Q: How does a nanobody grip a site that is mostly helix, where small alanines sit among polar side chains and bulkier hydrophobic ones? That is the problem posed by the quinol monooxygenase YgiN.

The target sequence is: MPLTVIATLRARKGLEQSLFDALKALLPPTRAEAGCVIYDMHRSIEEPGTFKFFEIWESRTHWDAHMQTAHLTAFAARQAELAESWELFVGEKVEAP

The starting nanobody is: QVQLQESGGGLVQAGGSLRLSCAASGSIDSIYLMGWYRQAPGKEREFVAAIFSNGIINYADSVKGRFTISRDNAKNTVYLQMNSLKPEDTAVYYCAVLGLGRSGKSYWGQGTQVTVSS

Folding the sequences together gives this model.
């Protein structure tokens, strides 16, 4: 079943542009992955340096594969030096009539 | 909680080798990396090498071909073999575990000094 992922990343002080650039660079290669339905990056208006991703994947298996790609692992290796915190929501869309 | 203990730092001549070790204990996310980061005097901490829970390995460009990261799963220990060391490799080397699934937590060792003299 389709998987919803909402990721939040908050830049370390002084590294807001660096985190923005690193995150933005993930968009093209991630959108080209098998099973990537939506991969949208949003920047907070109220909290400069806070970014959110809205992601839809065809399945949990596709998202697991995404977490093992060269582009994602390269970012993940730098994540701790750029961001002071991060969190993930992983869920399924609730349908209603 | 994850606790990390580094060892293996020291003083070495340029062109020499060192092997760093980092033993991890405690509960770790199912999706994670273990890695090495370094900080030279007056510089920001930078990525060196990481090995992911599924075995994927990443290196910083500055160390590719000279450094090798490996893991002993039975001991939950990660190693960094550093060959062809240069004075620019001089730094405090930190072991880290980053949870990438649900926790979002990073855990760091106290660091081990590596000094490369010319």
């Amino acid at each position: 079943m389709p998987l919803t992922v909402i990721a939040t990343l908050r830049a370390r002080k002084g590294l807001e542009q660096s985190l923005f650039d690193a995150l933005k660079a993930l968009l093209p290669p991630t959108r080209a992955e098998a099973g990537c339905v939506i991969y949208d990056m949003h920047r907070s208006i109220e909290e400069p340096g806070t970014f959110k991703f809205f992601e839809i994947w065809e399945s949990r298996t596709h998202w697991d594969a995404h977490m093992q790609t060269a582009h994602l692992t390269a970012f993940a290796a730098r994540q701790a030096e750029l961001a002071e915190s991060w969190e993930l929501f992983v869920g399924e869309k609730v349908e209603a009539p | 909680q994850v606790q990390l203990q580094e060892s293996g730092g020291g003083l070495v001549q340029a062109g020499g080798s060192l092997r760093l070790s980092c033993a991890a204990s405690g509960s770790i996310d199912s999706i994670y990396l273990m890695g090495w980061y370094r900080q030279a005097p007056g510089k920001e901490r930078e990525f060196v090498a990481a090995i992911f829970s599924n075995g994927i390995i990443n290196y910083a460009d500055s160390v590719k071909g000279r450094f090798t990261i490996s893991r002993d799963n039975a001991k939950n220990t990660v190693y960094l073999q550093m060959n062809s060391l240069k004075p620019e490799d001089t730094a405090v080397y930190y072991c880290a575990v980053l949870g990438l699934g649900r926790s979002g937590k990073s855990y760091w060792g106290q660091g081990t000094q590596v000094t490369v003299s010319s």

A: Every structure and binding outcome here is a prediction from modelled complexes, not a measurement. Numbering is sequential along each chain, with no antibody scheme. Initially, the binder's CDR2 lies against target Gln68, Thr73 and Ala76, its framework meets target Ala77, Ala80 and Glu81, and its CDR3 reaches target Trp86 on a strand.

Q: The first round makes the substitution L98T in CDR3, where leucine rests against target Ala80 and Trp86. Does it help or hurt?

A: It is predicted to help, and is kept. Thr98 retains only the Trp86 contact, while binder Tyr32 engages target Met67 and replaces binder Leu100 against target Ala76. The smaller side chain may let the loops settle differently.

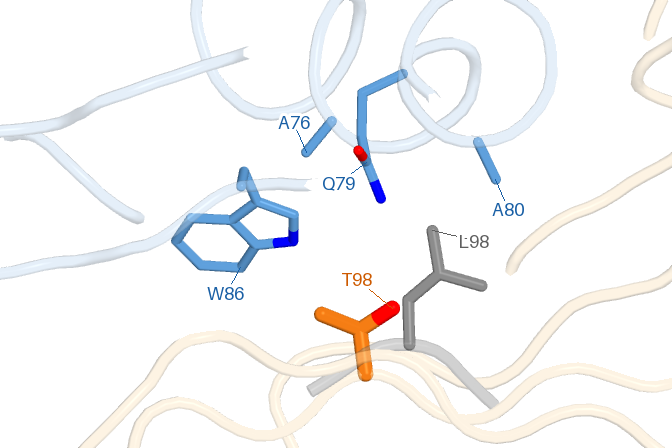
L98T is shown near target Ala80 and Trp86, with the old side chain gray, the new one orange and target residues blue. Here and below, any dashes link polar atoms that lie close in one sampled model; only those that persist from model to model count as bonds in the text.

Q: Next come G104F and S106T in CDR3. Gly104 grazes target Trp86, and Ser106 hydrogen-bonds to target Gln79. What is the expected outcome?

A: Probably improved binding, so both carry forward. Phe104 lies against target Met67, Trp86 and Leu88 and forms a backbone hydrogen bond with Trp86, while Thr106 loses the Gln79 bond. Covering that hydrophobic patch plausibly explains the gain, though neither substitution is tested alone.

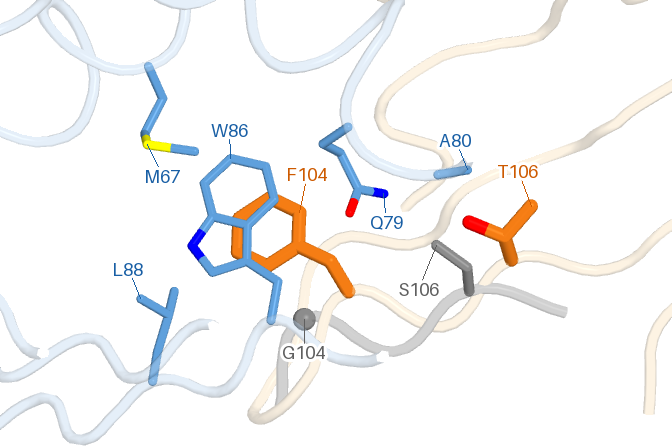
G104F and S106T are shown with target Met67, Gln79, Trp86 and Leu88.

Q: Tyr32 in CDR1 touches target Met67 and Ala76 and hydrogen-bonds to the Met67 backbone. Will the target be bound less tightly after Y32H?

A: Yes, far less tightly, by prediction. The model finds no reliable placement, so there are no new contacts to read. Histidine may be too short and polar to stand in for tyrosine.

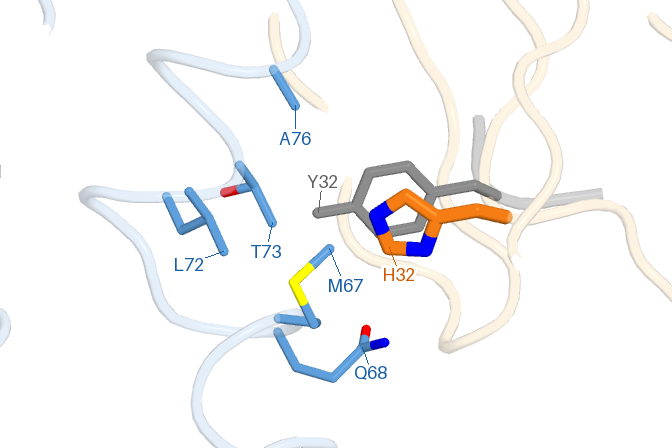
Y32H is shown beside target Met67 and Ala76.

Q: Another round pairs Y32F, at that same tyrosine, with R102L in CDR3, where the arginine's backbone bonds to that of target Leu88. In deciding what to keep, should we expect worse binding than the best design so far?

A: No, predicted binding is about the same, and the pair is not adopted. Phe32 loses the hydrogen bond but reaches target Trp86, while Leu102 keeps its backbone bond and adds packing against Leu88. A loss and a gain may cancel.

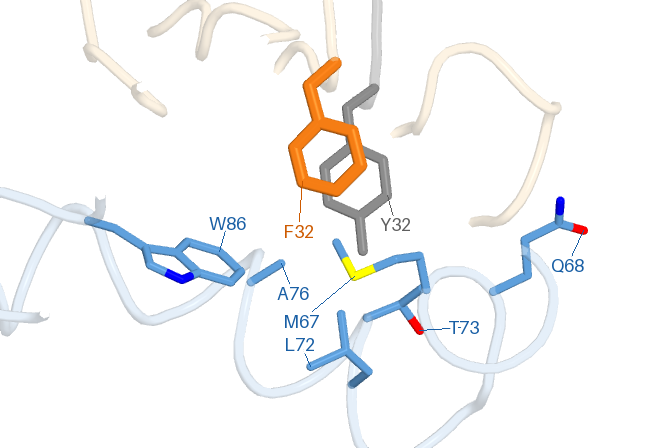
Y32F is shown with target Met67, Ala76 and Trp86.

Q: In CDR2, Phe52 spans target Thr73, Ala76 and Ala77, and Asn54 hydrogen-bonds to target Gln68. Do F52V and N54H together compromise binding?

A: Yes, they are predicted to. Val52 reaches only Thr73, and His54 touches Gln68 without a hydrogen bond. Either loss could be responsible.

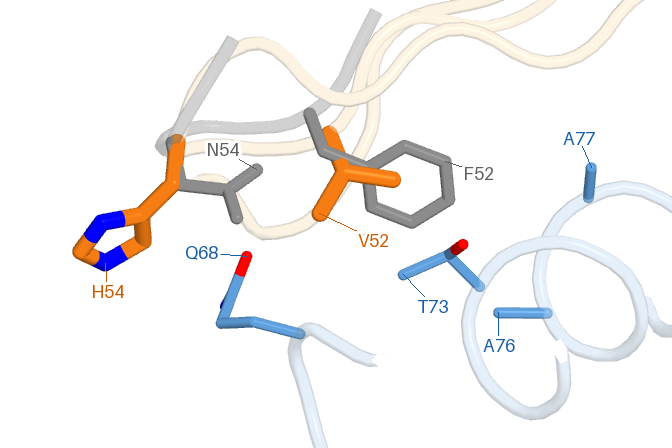
F52V and N54H are shown with target Gln68, Thr73, Ala76 and Ala77.

Q: F52P replaces that same ring, and comes with F104Y, which alters the ring lying on target Met67, Trp86 and Leu88. Does the pair help or hurt?

A: It hurts predicted binding. Pro52 loses both target alanines, and Tyr104 keeps its packing partners but loses the backbone bond to Trp86. The two effects cannot be separated here.

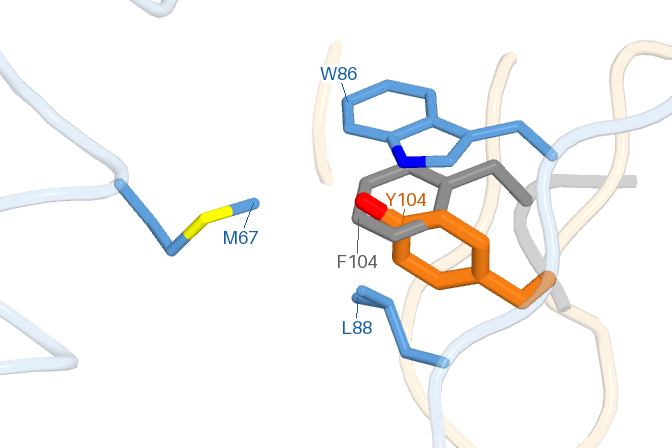
F104Y is shown against target Met67, Trp86 and Leu88.

Q: What should we expect from Y32T with F104V? Both original rings touch target Met67, with Tyr32 also on target Ala76 and Phe104 on target Trp86 and Leu88.

A: Probably greatly diminished binding. Thr32 makes no lasting contact, and Val104 holds only Trp86. These short, branched side chains seem unable to span the surface that the rings cover.

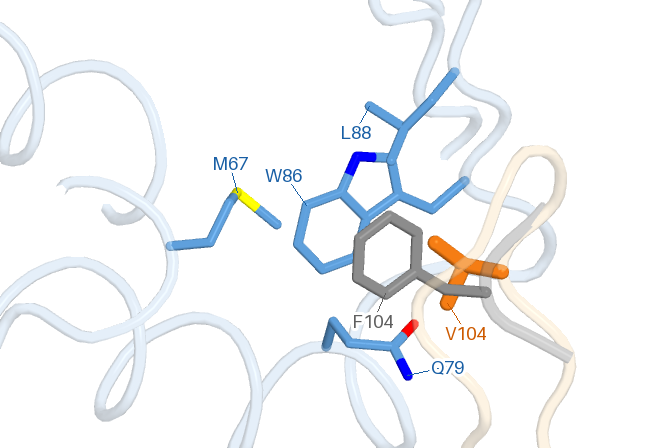
F104V is shown near target Met67, Trp86 and Leu88.

Q: Will the target be held less tightly after F52I alone, which replaces the ring over target Thr73, Ala76 and Ala77?

A: Yes, less tightly in the model. Ile52 keeps only Thr73. Hydrophobicity alone appears insufficient, perhaps because alanines leave a shallow surface that a broad ring covers better.

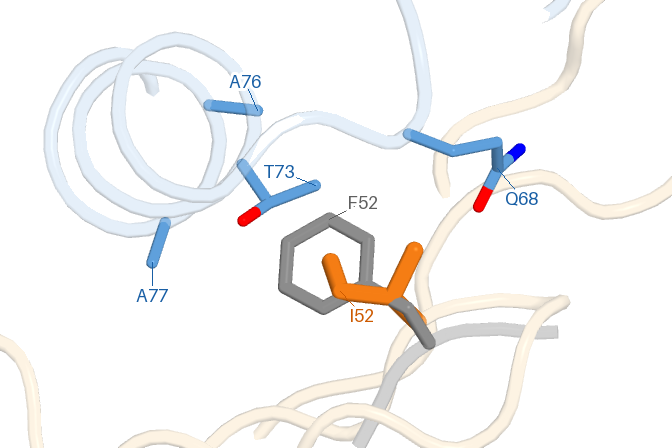
F52I is shown beside target Thr73, Ala76 and Ala77.

Q: Ala50 in CDR2 just brushes target Ala77. Should the A50Y variant bind worse than the best design so far?

A: Yes, it is predicted to bind far worse, and no dependable pose emerges. A likely reason is that tyrosine has no room so close to the target helix.

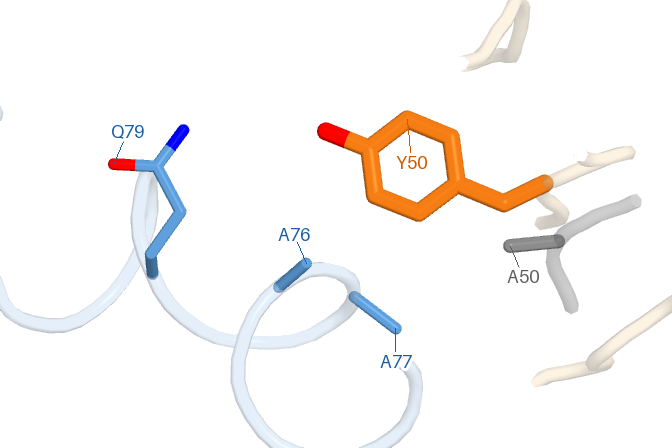
A50Y is shown near target Ala76, Ala77 and Gln79.

Q: Does F52L compromise binding, with leucine replacing the ring on target Thr73, Ala76 and Ala77?

A: Yes, severely, according to the prediction. Leu52 touches only Thr73, and binder Ile56 loses its contact with that residue. Uncovering the alanines probably matters again, though the contacts do not fully explain why leucine fares so poorly.

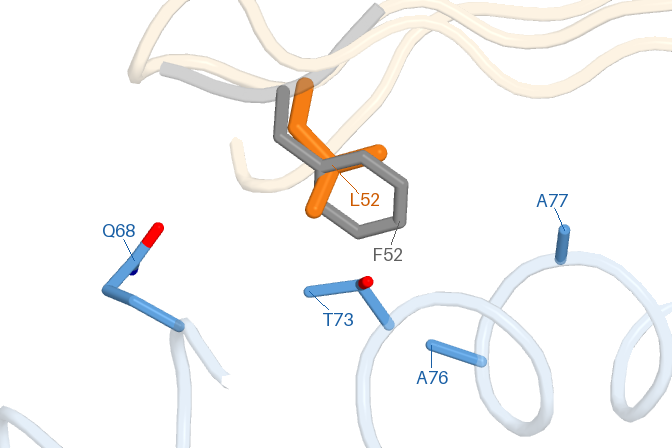
F52L is shown with target Thr73, Ala76 and Ala77.

Q: F52E and F104K put charges in place of the rings on the target's Thr73 helix and Trp86 patch. Do they help or hurt?

A: They are expected to hurt greatly, and the complex cannot be modelled with confidence. Burying charges against largely nonpolar surfaces is probably costly, although the blame cannot be divided.

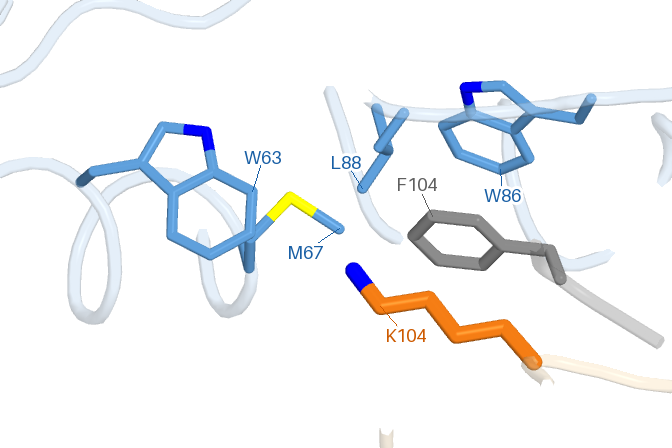
F104K is shown with the variant laid onto the earlier design's pose, near target Trp63, Met67, Trp86 and Leu88.

Q: What is the expected outcome of Y32F by itself, given the tyrosine's hydrogen bond to the backbone of target Met67?

A: Probably diminished binding. Phe32 touches target Met67, Ala76 and Trp86, but that bond disappears, as does the one from binder Asn54 to target Gln68. This suggests that the hydroxyl matters, and that R102L offsets its loss in the earlier pair.

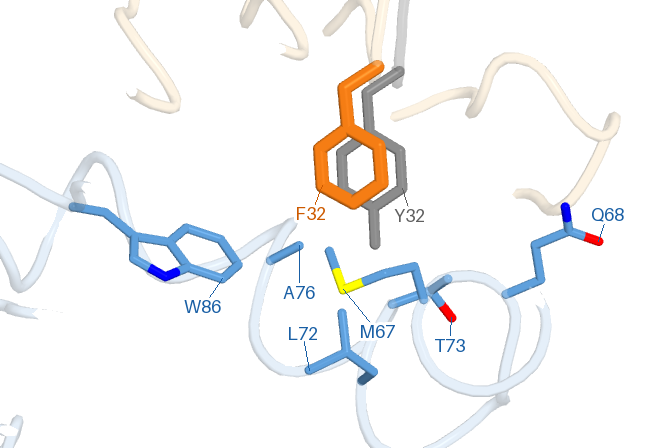
Y32F is shown among target Met67, Gln68, Ala76 and Trp86.

Q: Will the target be bound less tightly after Y32W, which enlarges the ring lying on target Met67 and Ala76?

A: No, more tightly, by prediction, and this becomes the best design so far. Trp32 keeps the bond to the Met67 backbone and adds target Trp86, while binder Ser53 gains a hydrogen bond to target Gln68. Indole offers both a donor and a wider face. That apparently outweighs the loss of binder Phe104's contact with Met67 and of CDR3's backbone bonds to target Trp86 and Leu88.

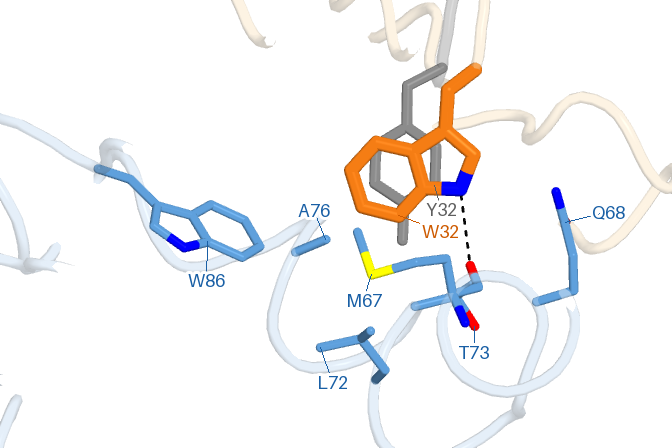
Y32W is shown with target Met67, Leu72, Ala76 and Trp86.

Q: Binder Phe104 now rests on target Trp86 and Leu88. Should an F104Y variant bind worse than this new reference?

A: Yes, far worse in the prediction. Tyr104 touches the same residues, so the contacts do not explain the drop. One possibility is that its hydroxyl is partly buried without a partner.

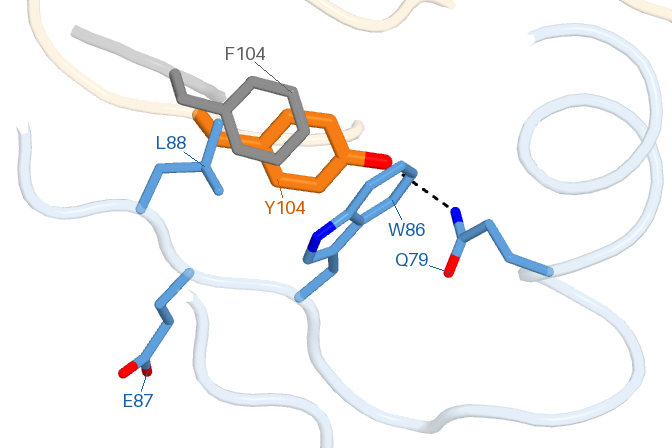
F104Y is shown near target Trp86, Glu87 and Leu88.

Q: Asn58 in CDR2 touches target Ala77 and hydrogen-bonds to target Arg78. Does N58G compromise binding?

A: Yes, the predicted loss is large. Gly58 has no stable contact, and binder Tyr37 and Ala50 also lose their hold on Ala77. A side chain here may help seat the neighbouring residues on the helix.

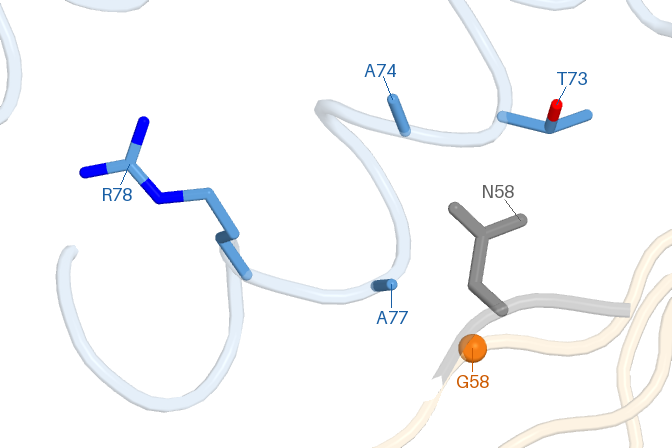
N58G is shown beside target Ala77 and Arg78.

Q: Leu100 in CDR3 sits against target Trp63 and Met67. Does L100P help or hurt?

A: It hurts badly in the model. Pro100 keeps neither contact, and the bond from binder Ser53 to target Gln68 goes too. Proline probably both removes hydrophobic reach and constrains the loop.

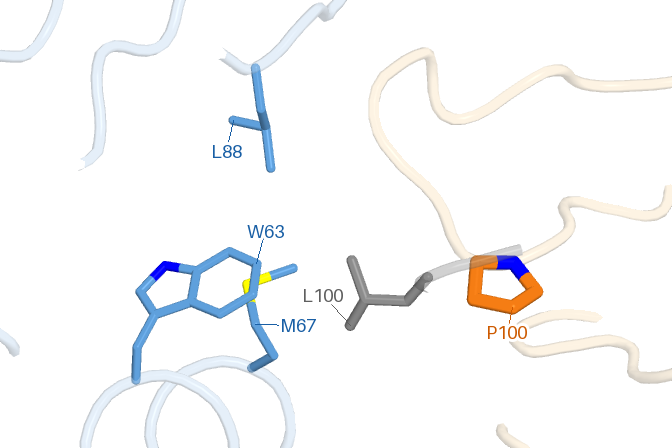
L100P is shown with target Trp63, Met67 and Leu88.

Q: Tyr59 in CDR2 bonds through its backbone to target Arg78. What is the expected outcome of Y59R?

A: Probably unchanged binding, so it is not kept. Arg59 only skims Arg78, which suggests that neither the ring nor that bond contributes much.

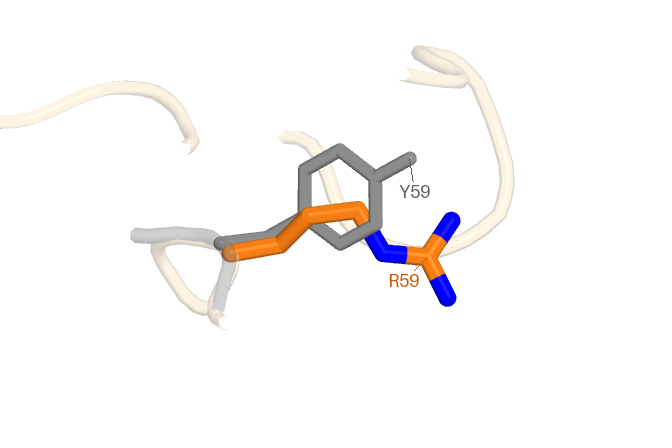
Y59R is shown with no target residue close enough to draw.

Q: Will the target be bound less tightly after N58H with Y59L? Both original residues bond to target Arg78, and Asn58 also touches target Ala77.

A: No, it is predicted to be bound more tightly, and both are kept. His58 lies against target Thr73, Ala74 and Ala77, hydrogen-bonding to Thr73 and the Ala74 backbone, while Leu59 has no persistent contact. That points toward histidine as the source of the gain, but no variant isolates it.

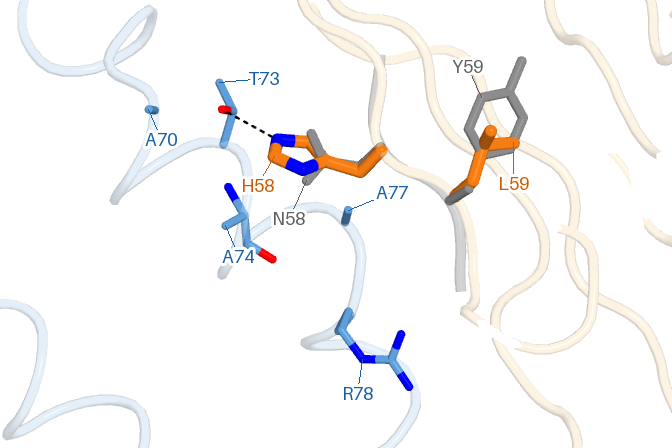
N58H and Y59L are shown with target Thr73, Ala74, Ala77 and Arg78.

Q: Which design is best overall?

A: The one carrying Y32W, N58H, Y59L, L98T, G104F and S106T. Its predicted binding is far better than the starting design's, and its interface is modelled with confidence.

Its sequence is: QVQLQESGGGLVQAGGSLRLSCAASGSIDSIWLMGWYRQAPGKEREFVAAIFSNGIIHLADSVKGRFTISRDNAKNTVYLQMNSLKPEDTAVYYCAVTGLGRSFKTYWGQGTQVTVSS

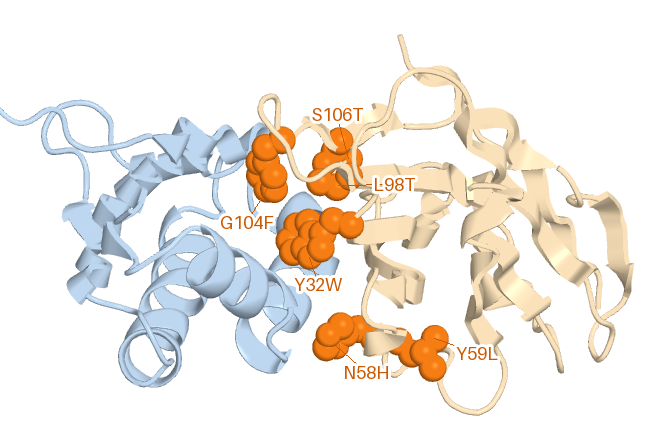
The whole final complex is shown with the target pale blue, the binder pale orange and side chains that differ from the start as orange spheres.

Q: What does this target want from a binder?

A: The predictions favor aromatic rings matched to their surroundings. At binder position 32 they favor a large ring that can donate a hydrogen bond to the target's Met67 backbone, with tryptophan the best tried. They favor phenylalanine at 52, over target Thr73, Ala76 and Ala77, and at 104, over target Trp86 and Leu88.

Around these, they favor a hydrogen-bonding side chain such as histidine at binder position 58, threonine over leucine at 98, leucine at 100 and a small residue at 50. Framework Tyr37, Phe47 and Trp108 complete the modelled interface but are untested, and position 59 appears tolerant.

The predictions argue against replacing the binder's rings with aliphatic or charged side chains, and against histidine at 32, tyrosine at 50 or 104, glycine at 58 and proline at 100.